The target is coenzyme PQQ synthesis protein D from Eubacteriales, possibly a single domain of it.

Target sequence: MNIKSVKIKEGYILRELGGEFCIFHESDSENGSLVGLPSVNETCVFLWDRLAKGADAQMLIEAVADKYGIEFEDAEYEVGEFLAKLIHGDVVIINK

Starting binder: PSEEEKERVAERVKKLLRRHFGGDARIFIGLVEENGDVLEGLKDFLRPVENKNYSDMAIFILRKLIKFYEEGDYEAIDKFIDEVNQ

Co-folded model of the target and the binder:
Amino acid sequence: MNIKSVKIKEGYILRELGGEFCIFHESDSENGSLVGLPSVNETCVFLWDRLAKGADAQMLIEAVADKYGIEFEDAEYEVGEFLAKLIHGDVVIINK
Amino acid sequence: PSEEEKERVAERVKKLLRRHFGGDARIFIGLVEENGDVLEGLKDFLRPVENKNYSDMAIFILRKLIKFYEEGDYEAIDKFIDEVNQ
Repeated sequence: MNIKSVKIKEGYILRELGGEFCIFHESDSENGSLVGLPSVNETCVFLWDRLAKGADAQMLIEAVADKYGIEFEDAEYEVGEFLAKLIHGDVVIINK
Repeated sequence: PSEEEKERVAERVKKLLRRHFGGDARIFIGLVEENGDVLEGLKDFLRPVENKNYSDMAIFILRKLIKFYEEGDYEAIDKFIDEVNQ
């Protein structure tokens, strides 16, 4: 994984709506703009919380590996998929 | 749920759809009147709006309402509307 830092862009929040976890910009509350992530699962919520508190990619991978009792390489894949979704949704600032 | 409860929830749904679909919500209201069935009205309303420039949130709301009505879970509909309106 070539990412040195990841930071959530200002104003993006995670909410549970209708039993699903959604990421949207808080300034769009009435018109509602779901930025790219209608299928956010429990692992994504776990990672979002840590990312919002300043965790880096290494810390996210270790947290996933510990939480699910899986190998570092498998956790790295899961974190990579999570970050790719956030990058695609333009929700994060990336530094390599 | 009682017929009074169903009508109360339907009015909340109409109000929510007016907020997110504007004037097009009149299409939904007409479809419910024609079908006599809110669920079928919702499903028929999805077709004309899904390919317009409505936000992902608006389409998400419509699809979730359809799902909750299919399940017959009126309590979930009330809760969902409350969540969206926060």

All structures and outcomes here are computed, not measured, and real binding may differ.

## Step 1: position 83

Problem: What happens when binder helix 5 takes the mutation E to S at position 83?

Solution: Predicted affinity falls sharply. E83 lies against target L17 and hydrogen-bonds to target R15 and the G18 backbone. With serine, the model finds no reliable placement, perhaps because the side chain is too short to reach.

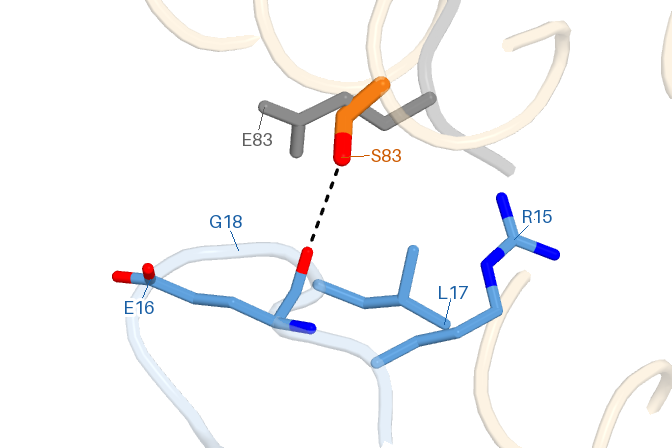
E to S at position 83 near target R15 to G18, with the old side chain gray, the new one orange and the target blue. The close-ups each come from a single predicted structure, whose polar contacts are dashed; some don't hold up in repeat predictions, and the text doesn't count them.

## Step 2: position 57

Problem: How does M to N at position 57, in helix 4, fare?

Solution: The variant is predicted to bind far more weakly. M57 touches target L17, G32, S33 and L34, while asparagine leaves the binding mode uncertain. A short polar amide probably suits those leucines poorly.

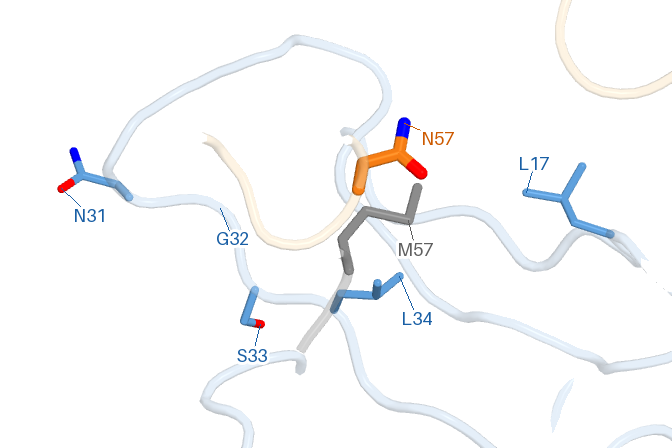
M to N at position 57, beside target L17 and N31 to L34.

## Step 3: positions 60 and 68

Problem: What follows from F to L at position 60 with F to H at position 68, both in helix 4?

Solution: The pair is computed to be very unfavorable. F60 covers target L17, E20, C22 and L34, and F68 rests on G18. The variant has no dependable docking. Lost hydrophobic surface could be responsible, at either position.

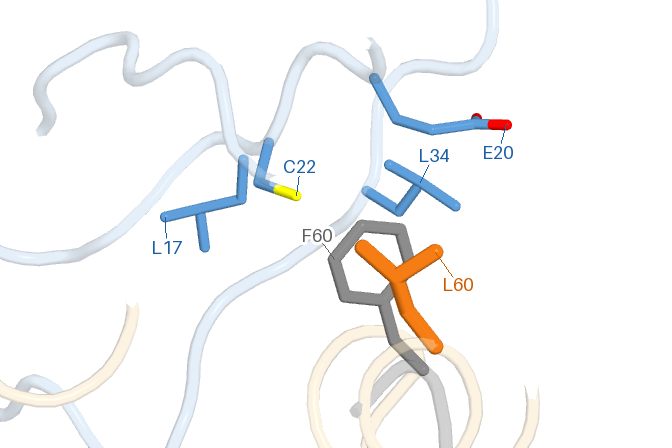
F to L at position 60, among target L17, E20, C22 and L34.

## Step 4: positions 56 and 60

Problem: And D to I at position 56 with F to N at position 60?

Solution: By the model, binding becomes far less likely. D56 and F60 both meet target L34, and without them no clear arrangement emerges. Trading the ring for a polar group may be costly, but its effect is not isolated.

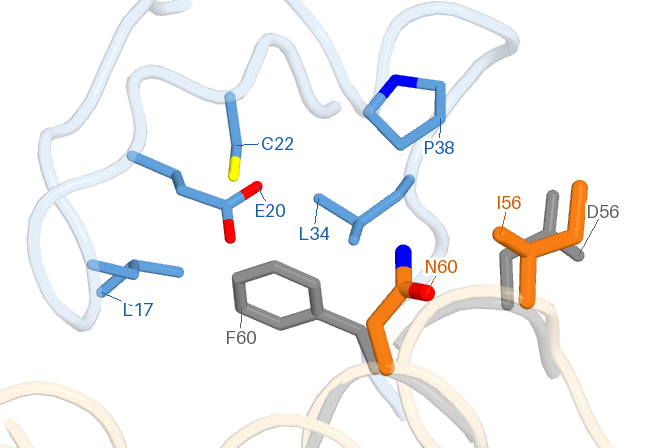
D to I at position 56 and F to N at position 60, overlaid on the earlier pose near target L17, C22 and L34.

## Step 5: positions 20 and 83

Problem: What comes of H to Q at position 20, in helix 1, with E to Q at position 83?

Solution: Predicted affinity rises greatly, and this becomes the template, the design that further mutations build on. Binder H20 only grazes target N31, whereas Q20 settles against S33. Q83, as long as glutamate but uncharged, keeps the target L17 contact and G18 hydrogen bond while giving up the bond to R15.

The binder also shifts: D56 reaches target P38, and M57 leaves L17 and gains C22 and G36. This new seating may explain the gain, which neither mutation can claim alone.

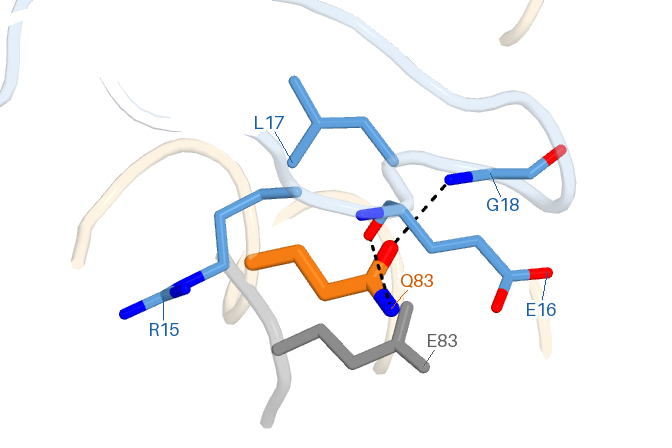
E to Q at position 83, beside target R15 to G18.

## Step 6: position 57

Problem: What does M to I at position 57 do?

Solution: It is predicted to be harmless, with no clear gain, so the template stays. M57 now nestles among target C22, F24, L34, V35, G36 and P38. Isoleucine, also hydrophobic, keeps most of these, exchanging V35 for L37.

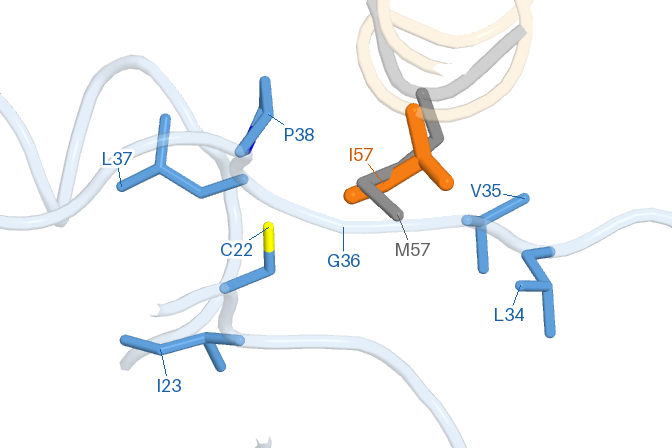
M to I at position 57, near target C22 and L34 to P38.

## Step 7: positions 57 and 80

Problem: What about M to A at position 57 with F to V at position 80, in helix 5?

Solution: Much weaker binding is predicted. M57 occupies its hydrophobic patch and F80 lies on target L17 and G18, but the variant cannot be placed with confidence. Either smaller side chain might leave a gap.

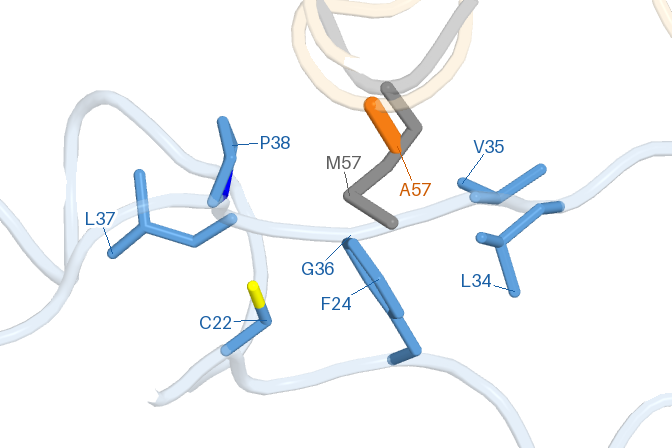
M to A at position 57, facing target C22, F24 and L34 to P38.

## Step 8: positions 80 and 83

Problem: How does the binder take F to A at position 80 with Q to R at position 83?

Solution: The combination is predicted to be very harmful, and the docking becomes uncertain. F80 and Q83 both engage target L17 and G18. Alanine removes a ring and arginine adds length and charge, so either could disturb this site.

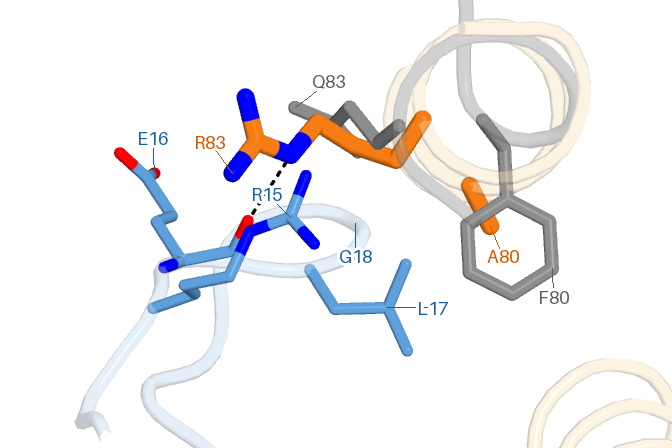
F to A at position 80 and Q to R at position 83, by target R15 to G18.

## Step 9: position 80

Problem: What is the effect of F to W at position 80?

Solution: Predicted affinity drops steeply, with no convincing complex. Phenylalanine fits against target L17 and G18, where the larger tryptophan may lack room. Being aromatic is apparently not enough.

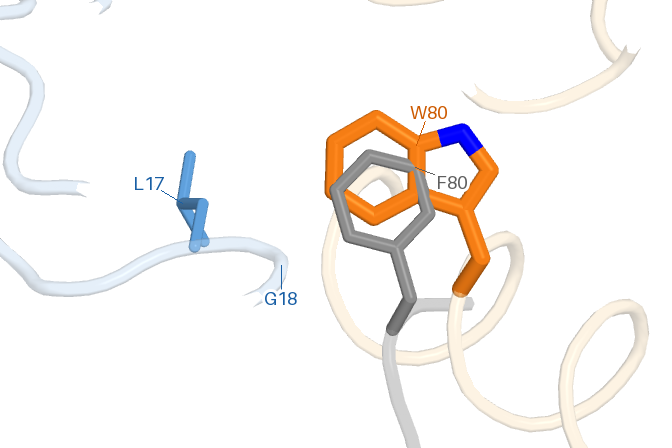
F to W at position 80, next to target L17 and G18.

## Step 10: positions 60 and 83

Problem: Where do F to K at position 60 and Q to N at position 83 lead?

Solution: This design is far less likely to bind, by the model. F60 sits against target E20, C22 and P38, and Q83 bonds to the G18 backbone. Lysine might pair with E20, but it sacrifices the ring, and asparagine shortens the amide's reach. Their effects are inseparable here, and no pose is trustworthy.

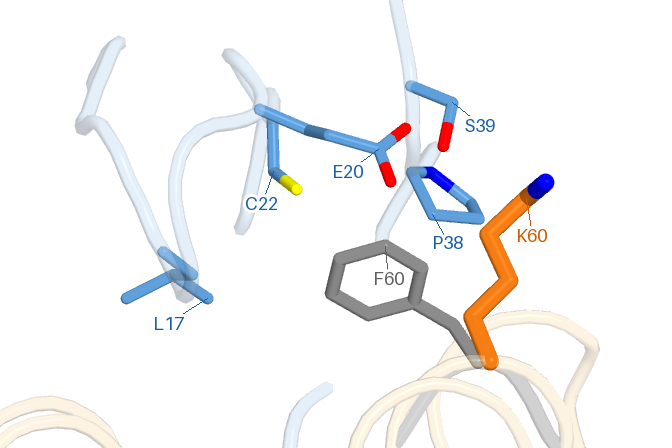
F to K at position 60, superposed on the earlier pose near target E20, C22 and P38.

## Step 11: position 20

Problem: What results from Q to L at position 20?

Solution: The mutation is computed to be unfavorable. Binder Q20 rests on target S33, while leucine merely brushes G32 and L34. This loop's hydroxyl and backbone groups plausibly suit an amide better.

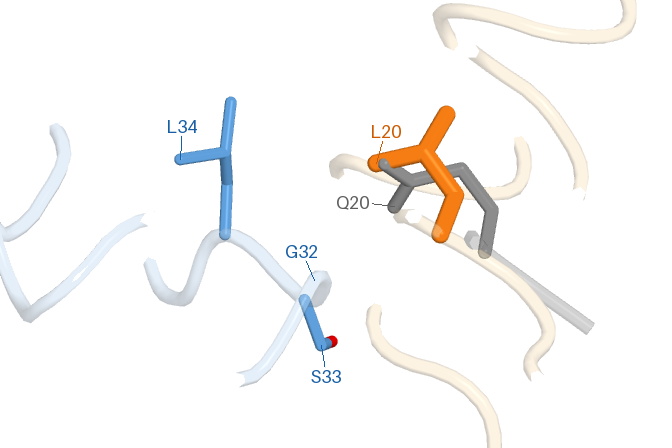
Q to L at position 20, beside target G32, S33 and L34.

## Step 12: positions 56 and 57

Problem: How do D to F at position 56 and M to Y at position 57 fare together?

Solution: They are predicted to weaken binding greatly. D56 touches target P38, with M57 in the adjoining patch. Neighboring rings may crowd this space, though the model offers no firm placement to confirm it.

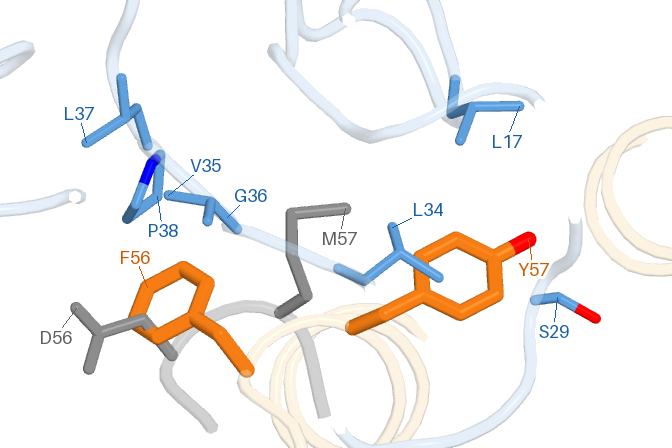
D to F at position 56 and M to Y at position 57, near target L34 to P38.

## Step 13: positions 57 and 80

Problem: What changes with M to F at position 57 and F to L at position 80?

Solution: Predicted affinity falls. F57 keeps methionine's contacts and adds target L17 and L37, but L80 scarcely reaches L17 and G18, where F80 packs. That loosening may outweigh the additions, or F57 may itself fit awkwardly.

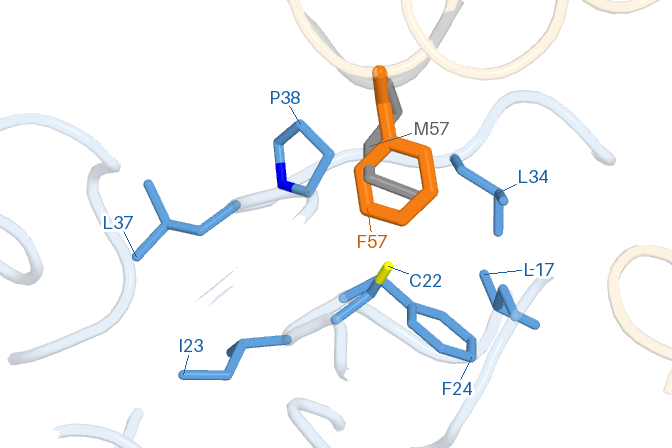
M to F at position 57, among target L17, C22, F24, L34 and P38.

## Step 14: position 26

Problem: What does R to E at position 26, in helix 2, bring?

Solution: The variant is predicted to bind more tightly and becomes the template. Neither residue touches the target consistently, so contacts do not explain this. Reversing the charge might complement the binder's many basic residues.

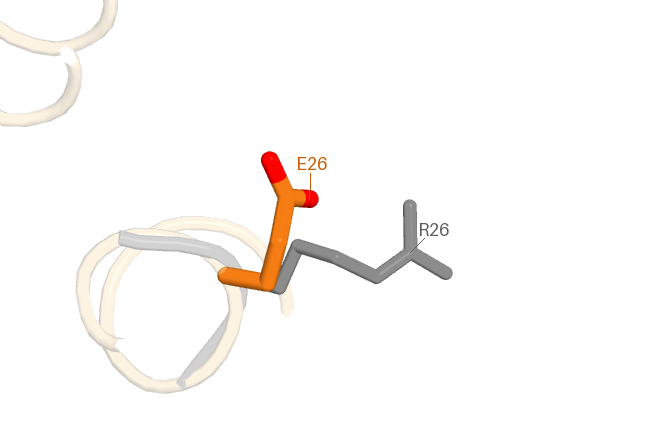
R to E at position 26, with no target residue close enough to draw.

## Step 15: position 57

Problem: With E26 in place, how does M to I at position 57 fare?

Solution: It is now predicted to be harmful. Isoleucine again loses target V35, this time without gaining L37. Its branched shape may fit less dependably than flexible methionine, and a tie on one template need not carry over.

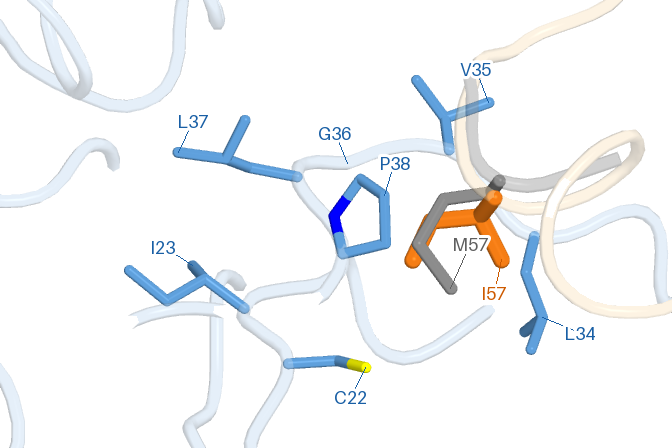
M to I at position 57, facing target C22 and L34 to P38.

## Step 16: position 29

Problem: What happens with I to V at position 29, in helix 2?

Solution: Predicted affinity is about unchanged, and the template keeps I29. Neither side chain has a lasting target contact, and the binder seems to tolerate losing a methyl group here.

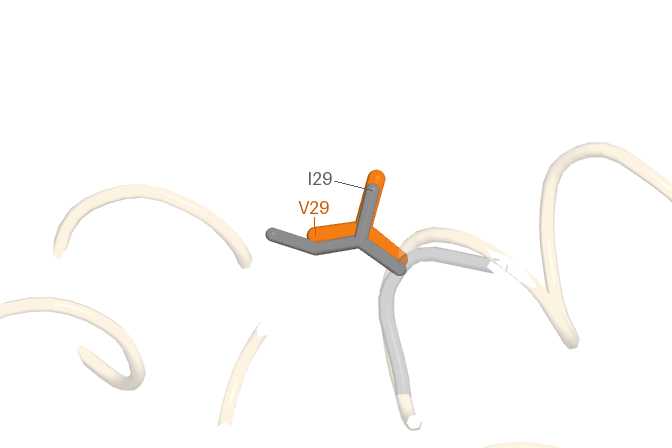
I to V at position 29, with no target residue near enough to show.

## Step 17: position 57

Problem: What about M to T at position 57?

Solution: This is computed to be strongly unfavorable, leaving the binder's position unresolved. Methionine spans the patch around target F24, L34 and P38. Threonine, like asparagine, is probably too short and polar for it.

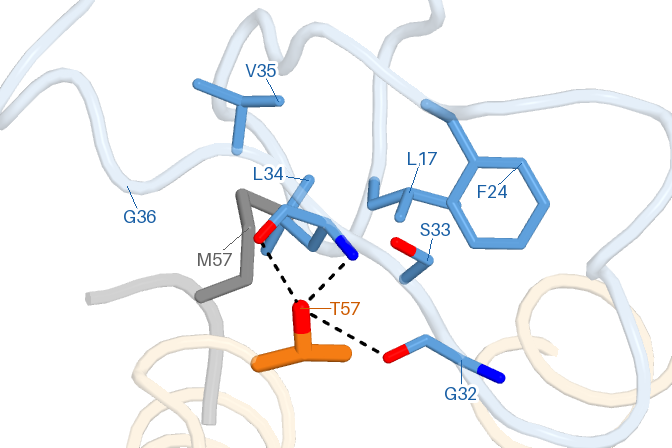
M to T at position 57, near target L17, F24 and G32 to G36.

## Step 18: positions 30 and 57

Problem: What comes of G to A at position 30, in helix 2, with M to I at position 57?

Solution: The design is predicted to bind more weakly. Position 30 has no regular target contact either way, while I57 loses target C22 and V35 and gains L37. Isoleucine alone is already unfavorable on this template, so alanine's role is unclear.

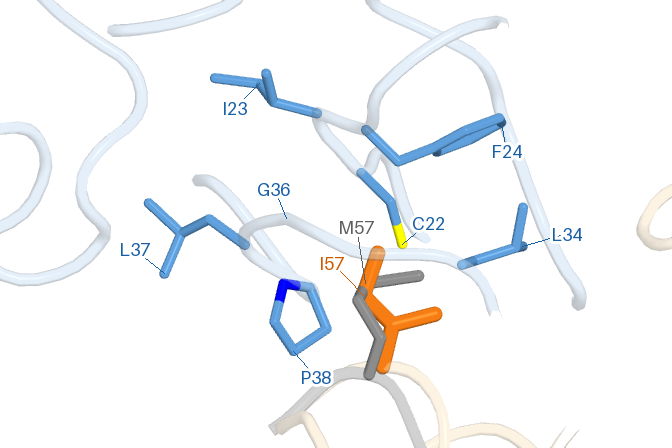
M to I at position 57, by target F24, L34 and G36 to P38.

## Step 19: position 83

Problem: What does Q to N at position 83 do alone?

Solution: Predicted affinity falls a long way, and no definite binding mode remains. Q83 lies on target L17 and hydrogen-bonds to the backbone of E16 and G18. Asparagine offers the same amide on a shorter stem, suggesting, as serine does, that reach matters.

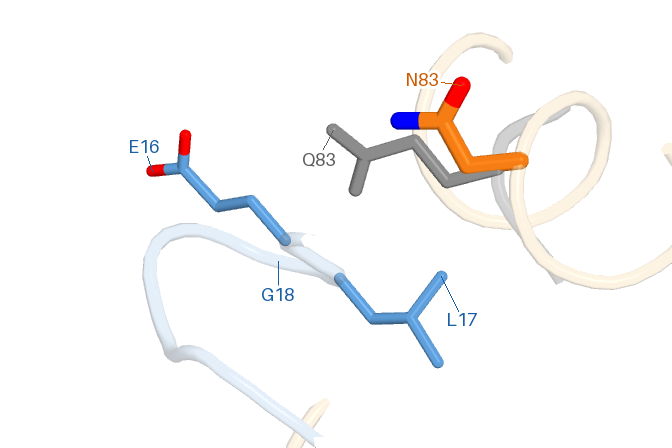
Q to N at position 83, beside target E16, L17 and G18.

## What the target wants

The best design carries H to Q at position 20, R to E at position 26 and E to Q at position 83. It has a confidently modelled interface and is predicted to bind far more tightly than the start.

Final binder: PSEEEKERVAERVKKLLRRQFGGDAEIFIGLVEENGDVLEGLKDFLRPVENKNYSDMAIFILRKLIKFYEEGDYEAIDKFIDQVNQ

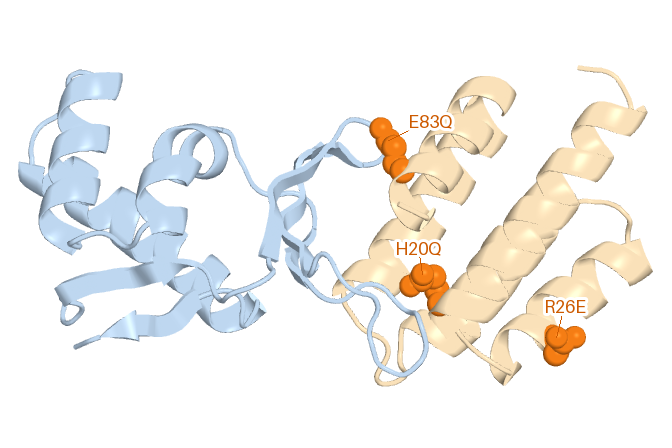
The final complex, with the target pale blue, the binder pale orange and the changed side chains as orange spheres.

The predictions favor a long, flexible hydrophobic side chain at binder position 57, with methionine covering target C22, F24, L34 to G36 and P38. Around target L17 and G18, they favor phenylalanine at binder position 80 and glutamine's reach at 83. Glutamine is also preferred to leucine at binder position 20, where it meets target S33 and bonds to the L34 backbone. Away from the interface, E26 is predicted to be helpful.

Binder D56, F60 and F68 add packing, though none is tested alone. The unmutated R19 bonds to the target G32 backbone, and K64 bonds to the G18 backbone and forms a salt bridge with target E20.

The model disfavors short polar residues at binder positions 57 and 83 and tryptophan at 80. Every variant that replaces F60 or F80 has lower predicted affinity, so the predictions favor keeping both rings.